# Designing an antibody Fv against a Rhodotorula stress-response A/B barrel domain-containing protein

Target sequence: MPGKIVHTVFWKWNGSQPADFIAQLRTAAQGMVGQIPGLKRVEMGAPLESTKARSQGWQTMLYAEIESEEALKVYADHQAHVDFKKLTAPYSTEIMAFDIEV

Starting heavy (HC) and light (LC) variable domains, each numbered sequentially: VH: EVQLVESGGVVVQPGGSLRLSCAASGFTFSDHNMSWVRQAPGKGLEWVSLITGFGFFTYYADSVKGRFTISRDNSKNSLYLQMSSLRAEDTALYYCASYSYLYYYGTPYVMDVWGKGTTVTVSS VL: DIQMTQSPSSLSASVGDRVTITCQASQVIFKSLNWYQQKPGKAPKLLIYDASSLQTGVPSRFSGSGSGTDFTFTISSLQPEDIATYYCQQRGDFPSTFGPGTKVDIK

The two are predicted to dock like this:
Amino acid sequence: MPGKIVHTVFWKWNGSQPADFIAQLRTAAQGMVGQIPGLKRVEMGAPLESTKARSQGWQTMLYAEIESEEALKVYADHQAHVDFKKLTAPYSTEIMAFDIEV
Amino acid sequence: EVQLVESGGVVVQPGGSLRLSCAASGFTFSDHNMSWVRQAPGKGLEWVSLITGFGFFTYYADSVKGRFTISRDNSKNSLYLQMSSLRAEDTALYYCASYSYLYYYGTPYVMDVWGKGTTVTVSS
Amino acid sequence: DIQMTQSPSSLSASVGDRVTITCQASQVIFKSLNWYQQKPGKAPKLLIYDASSLQTGVPSRFSGSGSGTDFTFTISSLQPEDIATYYCQQRGDFPSTFGPGTKVDIK
């Protein structure tokens, strides 16, 4: 049985993003669940305050559970995900993705 | 109590315009994608349009693209469908609906809410 | 666009019978398929989501299976209150699409 994918993405922002930016992103990301096949769960948030010093300046994380590597390829090109990236692109200065099979 | 109530359906002539409204209550409206689904008399269900929670993105069925505009006003808990260039085949019962994939302590469930619909008749 | 087909278009069965309805997608949608029940004059009601997950408050006689393009909906023991039209819906791509429906009656 092919393993599930934990898809993680990290951002640093340019500082011009609106004050409620993370709430907007969280709502948009949650809205992709049920619209993108094989996307099972999405969470977004800032570093936990108690461990923030170890986050090397990363400001926001997306955590996604995707049912297979095939579903990850569909997710990458799905119109809802393409549209989600339009929300982050104007404010992103750095991005890192890190995927594991579980 | 979670509720969706549509209004604005009337008889209108071909080529005319009409705006449908849907009032939402009992849930945090801006957290949820909203949809219009229609059903022509004696026919099956047809998905019409979807708008995302903050209204940033809209999607349409090919049959209505360019003629219908979905919108929302989160301060009024309201969803709208602006219809123009109406045709006889747009005659249908129009449902307002919300489908949201949620978690409760790590357990997924779905909120699926429909209104009773509002009838649009396009007739000369 | 993803086209959905549904079979049969109608059926009649006796109370207690097992009823099976199938749905096919023209493209792979993984498990992004829902089943709805619609009684005359009423809005559709979600029974099964993600191909096989039972919606809260729905009797366990309803079930779904399948992945990819071929999906099955089953009523294990048909009851009089199950007279309705049943629709599948794919939610895997925009625009979302419904199957044409299956009308279920009691003999």

All structures and binding changes here are computed predictions, not experimental observations.

## Round 1

Problem: What's the verdict on HC D31F/LC K31R?

Solution: Unfavourable, with far weaker predicted binding. In the starting design, HC Asp31 in CDR-H1 only grazes target Thr27, and LC Lys31 in CDR-L1 makes no lasting contact. The variant cannot be placed on the target with confidence. A bulky phenylalanine may fit poorly beside Thr27, but neither swap can be blamed individually. The starting design remains the running best.

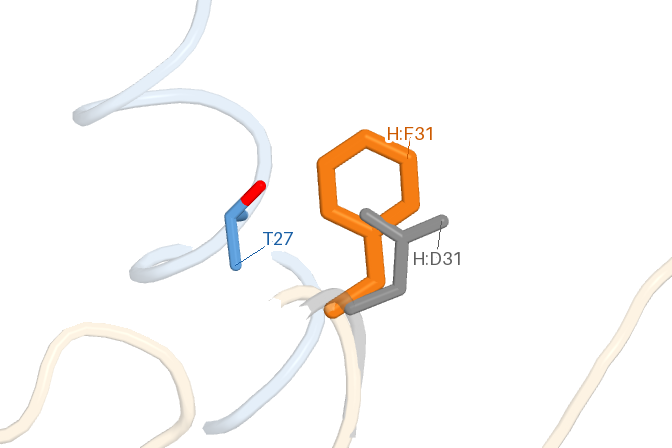
HC D31F near target Thr27, with the variant laid onto the earlier pose; the old side chain is gray, the new one orange and the target blue. These views use one predicted model apiece and draw its polar contacts as dashes; only those that persist from model to model count as bonds in the text.

## Round 2

Problem: Is binding to the target worse or better with HC L102G?

Solution: Far worse, the model predicts. HC Leu102 has no stable contact of its own, yet with glycine there the pose becomes uncertain. It sits in CDR-H3 between Tyr101, which meets target Gln30 and Val33, and Tyr103, which meets target Lys40 and Arg41. Glycine's flexibility may loosen the loop that presents these tyrosines. Leucine stays.

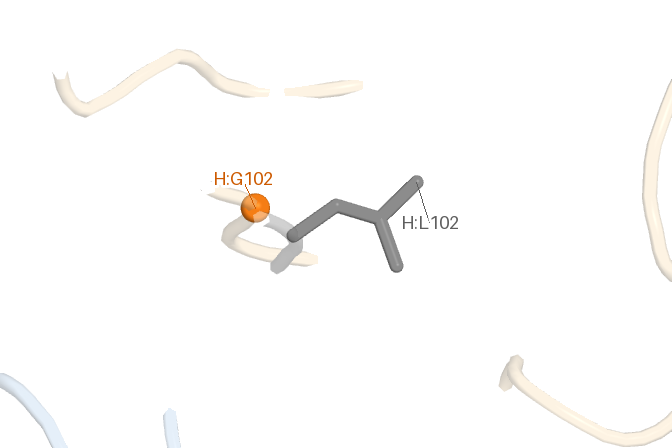
HC L102G, with no target residue close enough to be drawn.

## Round 3

Problem: Should we prioritize HC D31K when choosing which binders to make?

Solution: Yes, prioritize it; predicted binding rises. Lysine brushes target Thr27 just as aspartate did, so the contacts don't explain the gain. A flexible, positive side chain may suit this edge of the interface better than a short, negative one. The result also suggests that losing the aspartate was not in itself the trouble in round 1. HC D31K joins the running best.

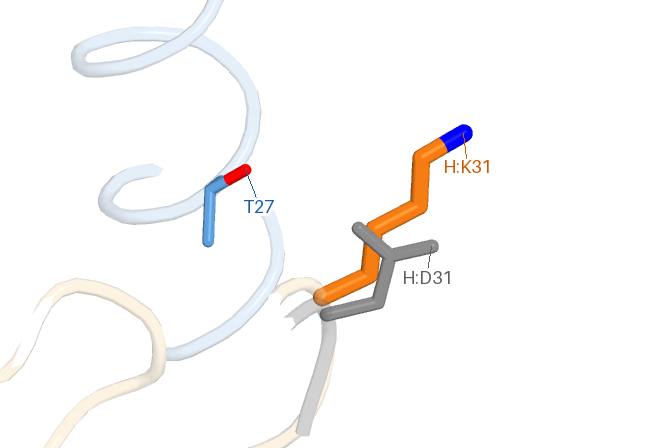
HC D31K beside target Thr27.

## Round 4

Problem: What's the binding outcome of HC G53H?

Solution: A large predicted reduction. HC Gly53 in CDR-H2 lies against a target helix, just touching Thr27. With histidine, no reliable pose emerges. Glycine lets a loop approach a helix closely, and there is probably no room here for an imidazole ring. The swap is dropped.

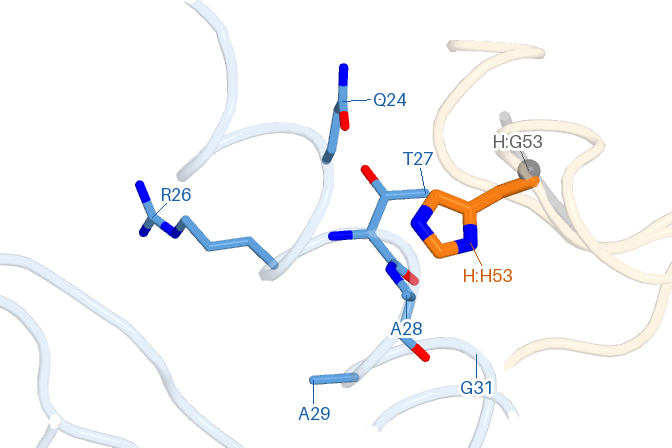
HC G53H laid onto the earlier pose, with target Gln24, Arg26, Thr27, Ala28, Ala29 and Gly31.

## Round 5

Problem: Which better describes the HC Y103E variant: a stronger binder than the running best, or a weaker one?

Solution: A far weaker one, by prediction. HC Tyr103 hydrogen-bonds to the backbone of target Lys40 and rests against Arg41, both on a strand. Glutamate might seem a natural partner for these basic residues, but the variant has no dependable pose. The site probably needs tyrosine's reach and flat ring more than a complementary charge. Tyrosine stays.

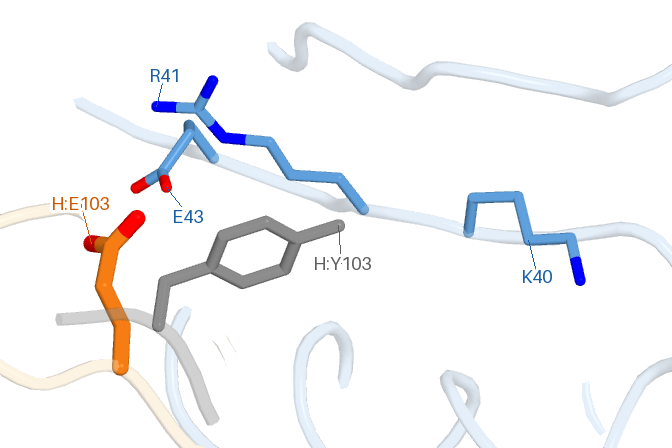
HC Y103E with target Lys40, Arg41 and Glu43.

## Round 6

Problem: True or false: relative to the running best, LC D50L would favor binding to the target.

Solution: False; it is predicted to disfavor binding heavily. LC Asp50 in CDR-L2 forms a salt bridge with target Lys40. Leucine is roughly similar in shape but uncharged, and the model no longer settles on a pose. Leaving the lysine without its partner is the likely cost, so the swap is discarded.

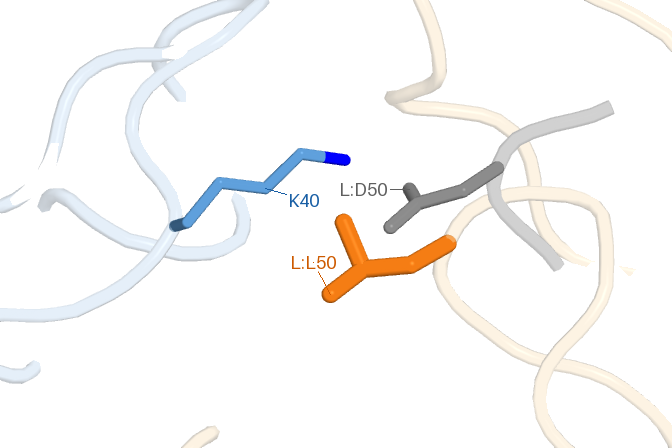
LC D50L facing target Lys40.

## Round 7

Problem: What's the verdict on LC D50G/F94I?

Solution: Unfavourable, with much weaker computed binding. Glycine cannot make the salt bridge from LC Asp50 to target Lys40, while isoleucine replaces the CDR-L3 ring that lies against target Gln35 and His78. The resulting pose is unreliable. Given round 6, losing Asp50 could be enough, so we cannot judge F94I separately. Neither swap is kept.

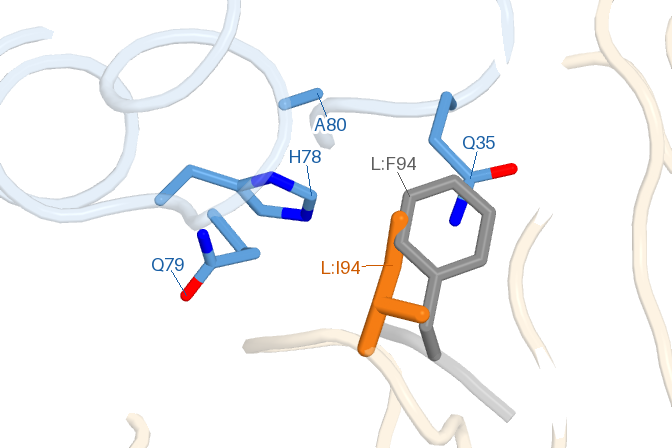
LC F94I with target Gln35, His78, Gln79 and Ala80.

## Round 8

Problem: Is predicted binding worse or better with LC F30M?

Solution: Better. LC Phe30 in CDR-L1 leans on target Pro37, Glu70 and Val74, where a loop meets a helix. Methionine keeps Pro37 and Val74 and trades Glu70 for Ala71. A flexible hydrophobic chain may follow this largely nonpolar surface more closely than a rigid ring does. The running best now carries HC D31K and LC F30M.

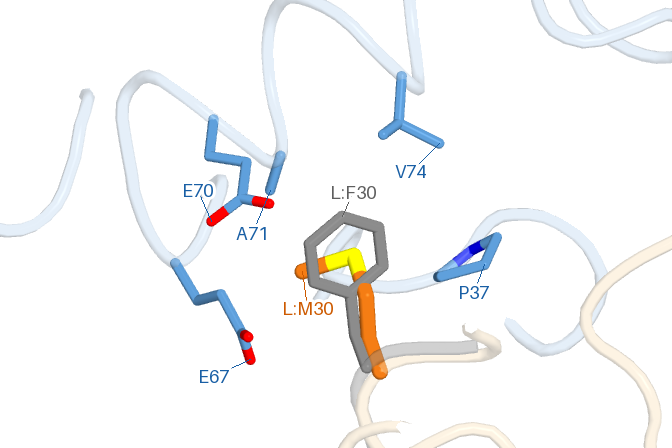
LC F30M with target Pro37, Glu67, Glu70, Ala71 and Val74.

## Round 9

Problem: Should we prioritize HC Y99N/LC S32I?

Solution: No, deprioritize it; predicted binding falls sharply. HC Asn99 in CDR-H3 skims target Gly34 as the tyrosine did, and LC Ile32 in CDR-L1 keeps the serine's contact with target Pro37, but the pose shifts.

HC Asn33 gains a hydrogen bond to target Gln35, HC Thr52 meets target Gly31, and HC Phe54 exchanges target Gln24 for Gln30. Meanwhile, HC Phe57 loses target Lys86 and HC Tyr101 loses target Val33. The new contacts apparently do not repay the disruption, though we cannot say which swap causes it. Both are dropped.

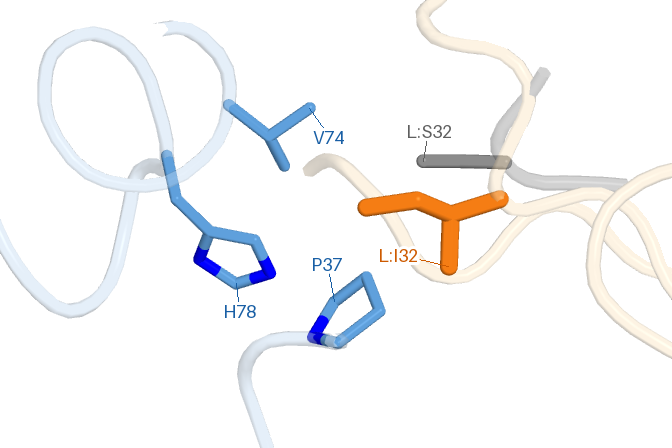
LC S32I with target Pro37, Val74 and His78, the old binder laid onto the new pose.

## Round 10

Problem: What's the binding outcome of HC T58S?

Solution: No meaningful shift is predicted. Neither threonine nor serine at this CDR-H2 position holds a contact with the target. The swap keeps the hydroxyl and removes only a methyl group, which presumably leaves its neighbours, HC Phe57 and Tyr59, undisturbed. The running best keeps threonine.

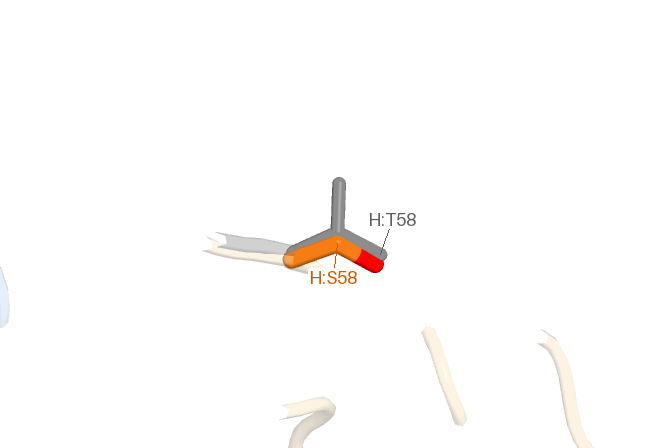
HC T58S, with no target residue near enough to show.

## Round 11

Problem: Is the HC F57M variant a stronger binder than the running best, or a weaker one?

Solution: A much weaker one, as modelled. HC Phe57 in CDR-H2 spreads across Asp83, Lys86 and Leu87 on a target helix. Methionine still reaches Asp83 and Leu87 but loses Lys86. The broad ring probably covers the lysine's hydrocarbon stem in a way a narrow chain cannot. The same exchange helped at LC position 30, so its value depends on the surface opposite. Phenylalanine stays.

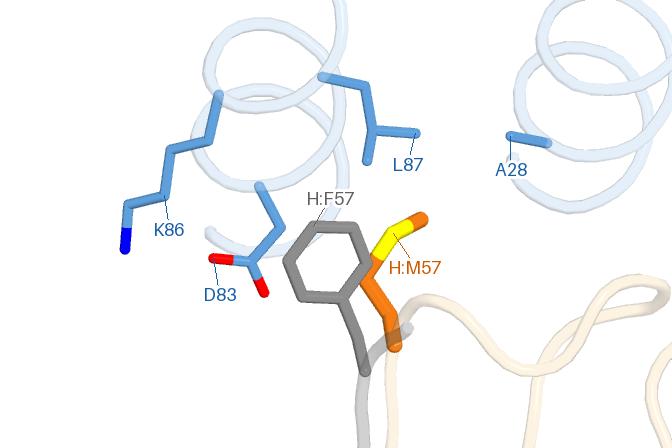
HC F57M with target Ala28, Asp83, Lys86 and Leu87.

## Round 12

Problem: True or false: relative to the running best, LC S32D would favor binding.

Solution: False; it is expected to disfavor binding. Aspartate touches target Pro37 just as serine does, so no lost contact accounts for the decline. A charged group may be costly to shield from water beside a nonpolar proline. Serine is retained.

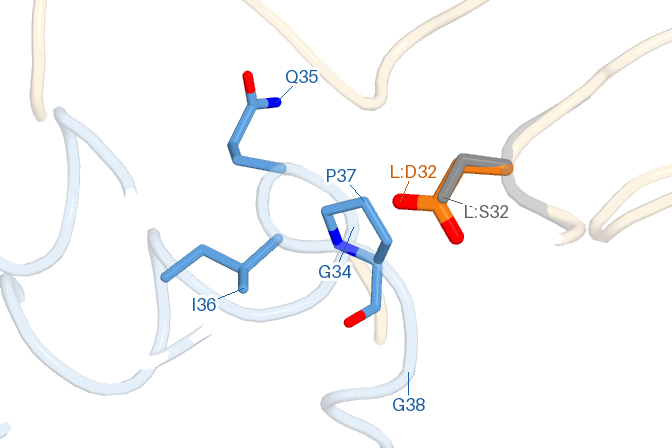
LC S32D beside target Gly34, Gln35, Ile36, Pro37 and Gly38.

## Round 13

Problem: What's the verdict on HC F54V?

Solution: Neutral. Predicted binding is essentially unchanged. HC Phe54 in CDR-H2 lies along target Ala23, Gln24 and Thr27. Valine gives up Ala23 but keeps Gln24 and Thr27, which suggests that a smaller hydrophobic group supplies most of what this helix patch needs. With no gain, the running best keeps phenylalanine.

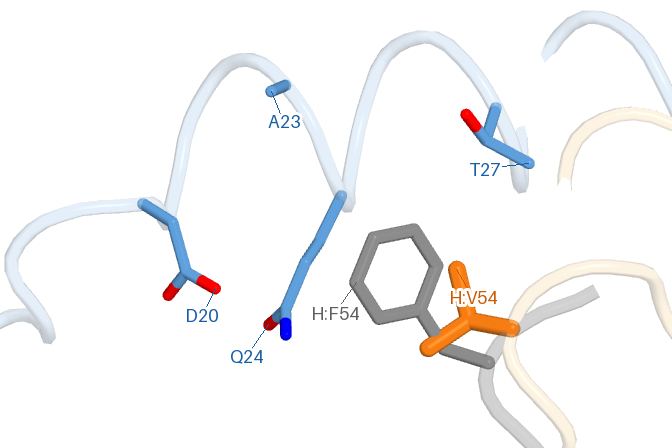
HC F54V with target Asp20, Ala23, Gln24 and Thr27.

## Round 14

Problem: Is binding worse or better with HC Y103I/LC D93N?

Solution: Far worse, according to the prediction. Isoleucine has neither the hydroxyl nor the ring with which HC Tyr103 can engage target Lys40 and Arg41. LC Asp93 in CDR-L3 only grazes target His78. No trustworthy pose is found for the variant. Round 5 makes the lost tyrosine the likelier cause, although D93N is not tested alone. Neither swap is kept.

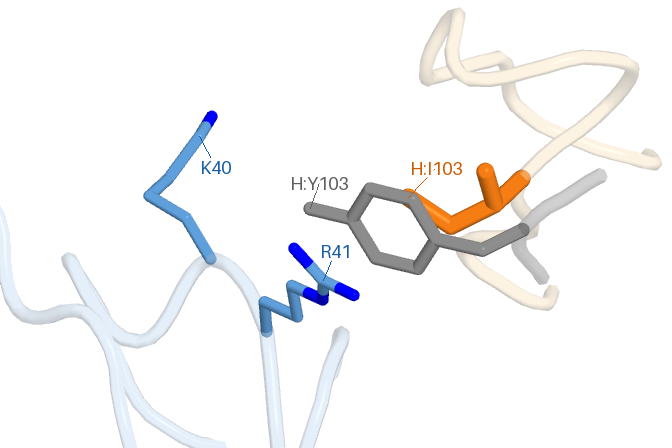
HC Y103I with target Lys40 and Arg41.

## Round 15

Problem: Should we prioritize LC M30L/S96N?

Solution: Yes, prioritize it; computed binding rises. LC Leu30 keeps target Pro37 and Ala71, regains Glu70 and lets go of Val74. In CDR-L3, LC Ser96 has no persistent contact, whereas asparagine lightly touches target Gln35. Leucine may fit its patch more snugly, or the longer polar side chain may help, but the two effects cannot be separated. Both swaps enter the running best.

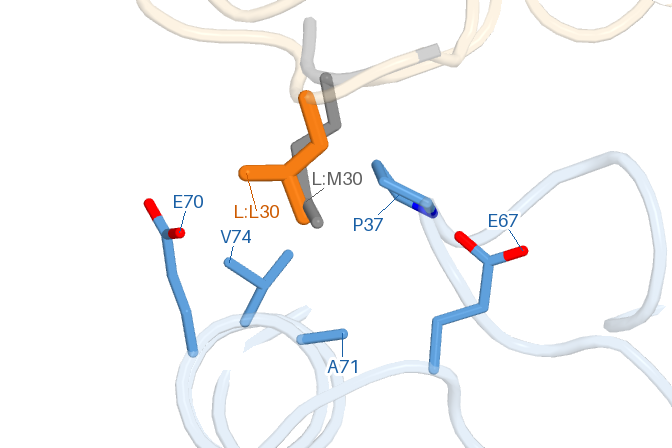
LC M30L with target Pro37, Glu67, Glu70, Ala71 and Val74.

## What this target wants from a binder

The best design overall carries HC D31K and LC F30L/S96N. It is predicted to bind far better than the starting design, with a confidently modelled interface.

Its sequences: VH: EVQLVESGGVVVQPGGSLRLSCAASGFTFSKHNMSWVRQAPGKGLEWVSLITGFGFFTYYADSVKGRFTISRDNSKNSLYLQMSSLRAEDTALYYCASYSYLYYYGTPYVMDVWGKGTTVTVSS VL: DIQMTQSPSSLSASVGDRVTITCQASQVILKSLNWYQQKPGKAPKLLIYDASSLQTGVPSRFSGSGSGTDFTFTISSLQPEDIATYYCQQRGDFPNTFGPGTKVDIK

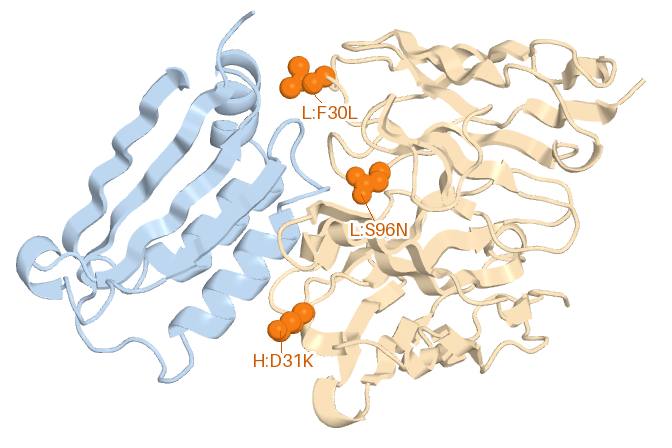
The whole final complex, with the target pale blue, the binder pale orange and side chains that differ from the start as orange spheres.

The predictions favor tyrosine at HC 103 and aspartate at LC 50, which together engage target Lys40, and an aromatic ring at HC 57 across target Asp83, Lys86 and Leu87. They prefer a nonaromatic hydrophobic side chain at LC 30 beside target Pro37, and lysine over aspartate at HC 31. LC Asn96 helps or is at least tolerated alongside Leu30. HC 54 accepts valine, and HC 58 accepts serine.

Other modelled contacts are never probed alone, so their individual value is unknown. HC Asn33, Tyr59 and Tyr101 hydrogen-bond to target Gly31, Asp83 and Gln30, respectively, and LC Arg91 and Gly92 to target Gly34 and His78. HC Phe56 covers target Gln24 and Leu87, while LC Phe94 covers target Gln35 and His78.

The predictions argue against bulk in place of HC Gly53, a negative charge in place of LC Ser32, and removing the salt bridge to target Lys40. They also disfavor glycine at HC 102, where a side chain with no steady target contact may still hold the binding loop in shape.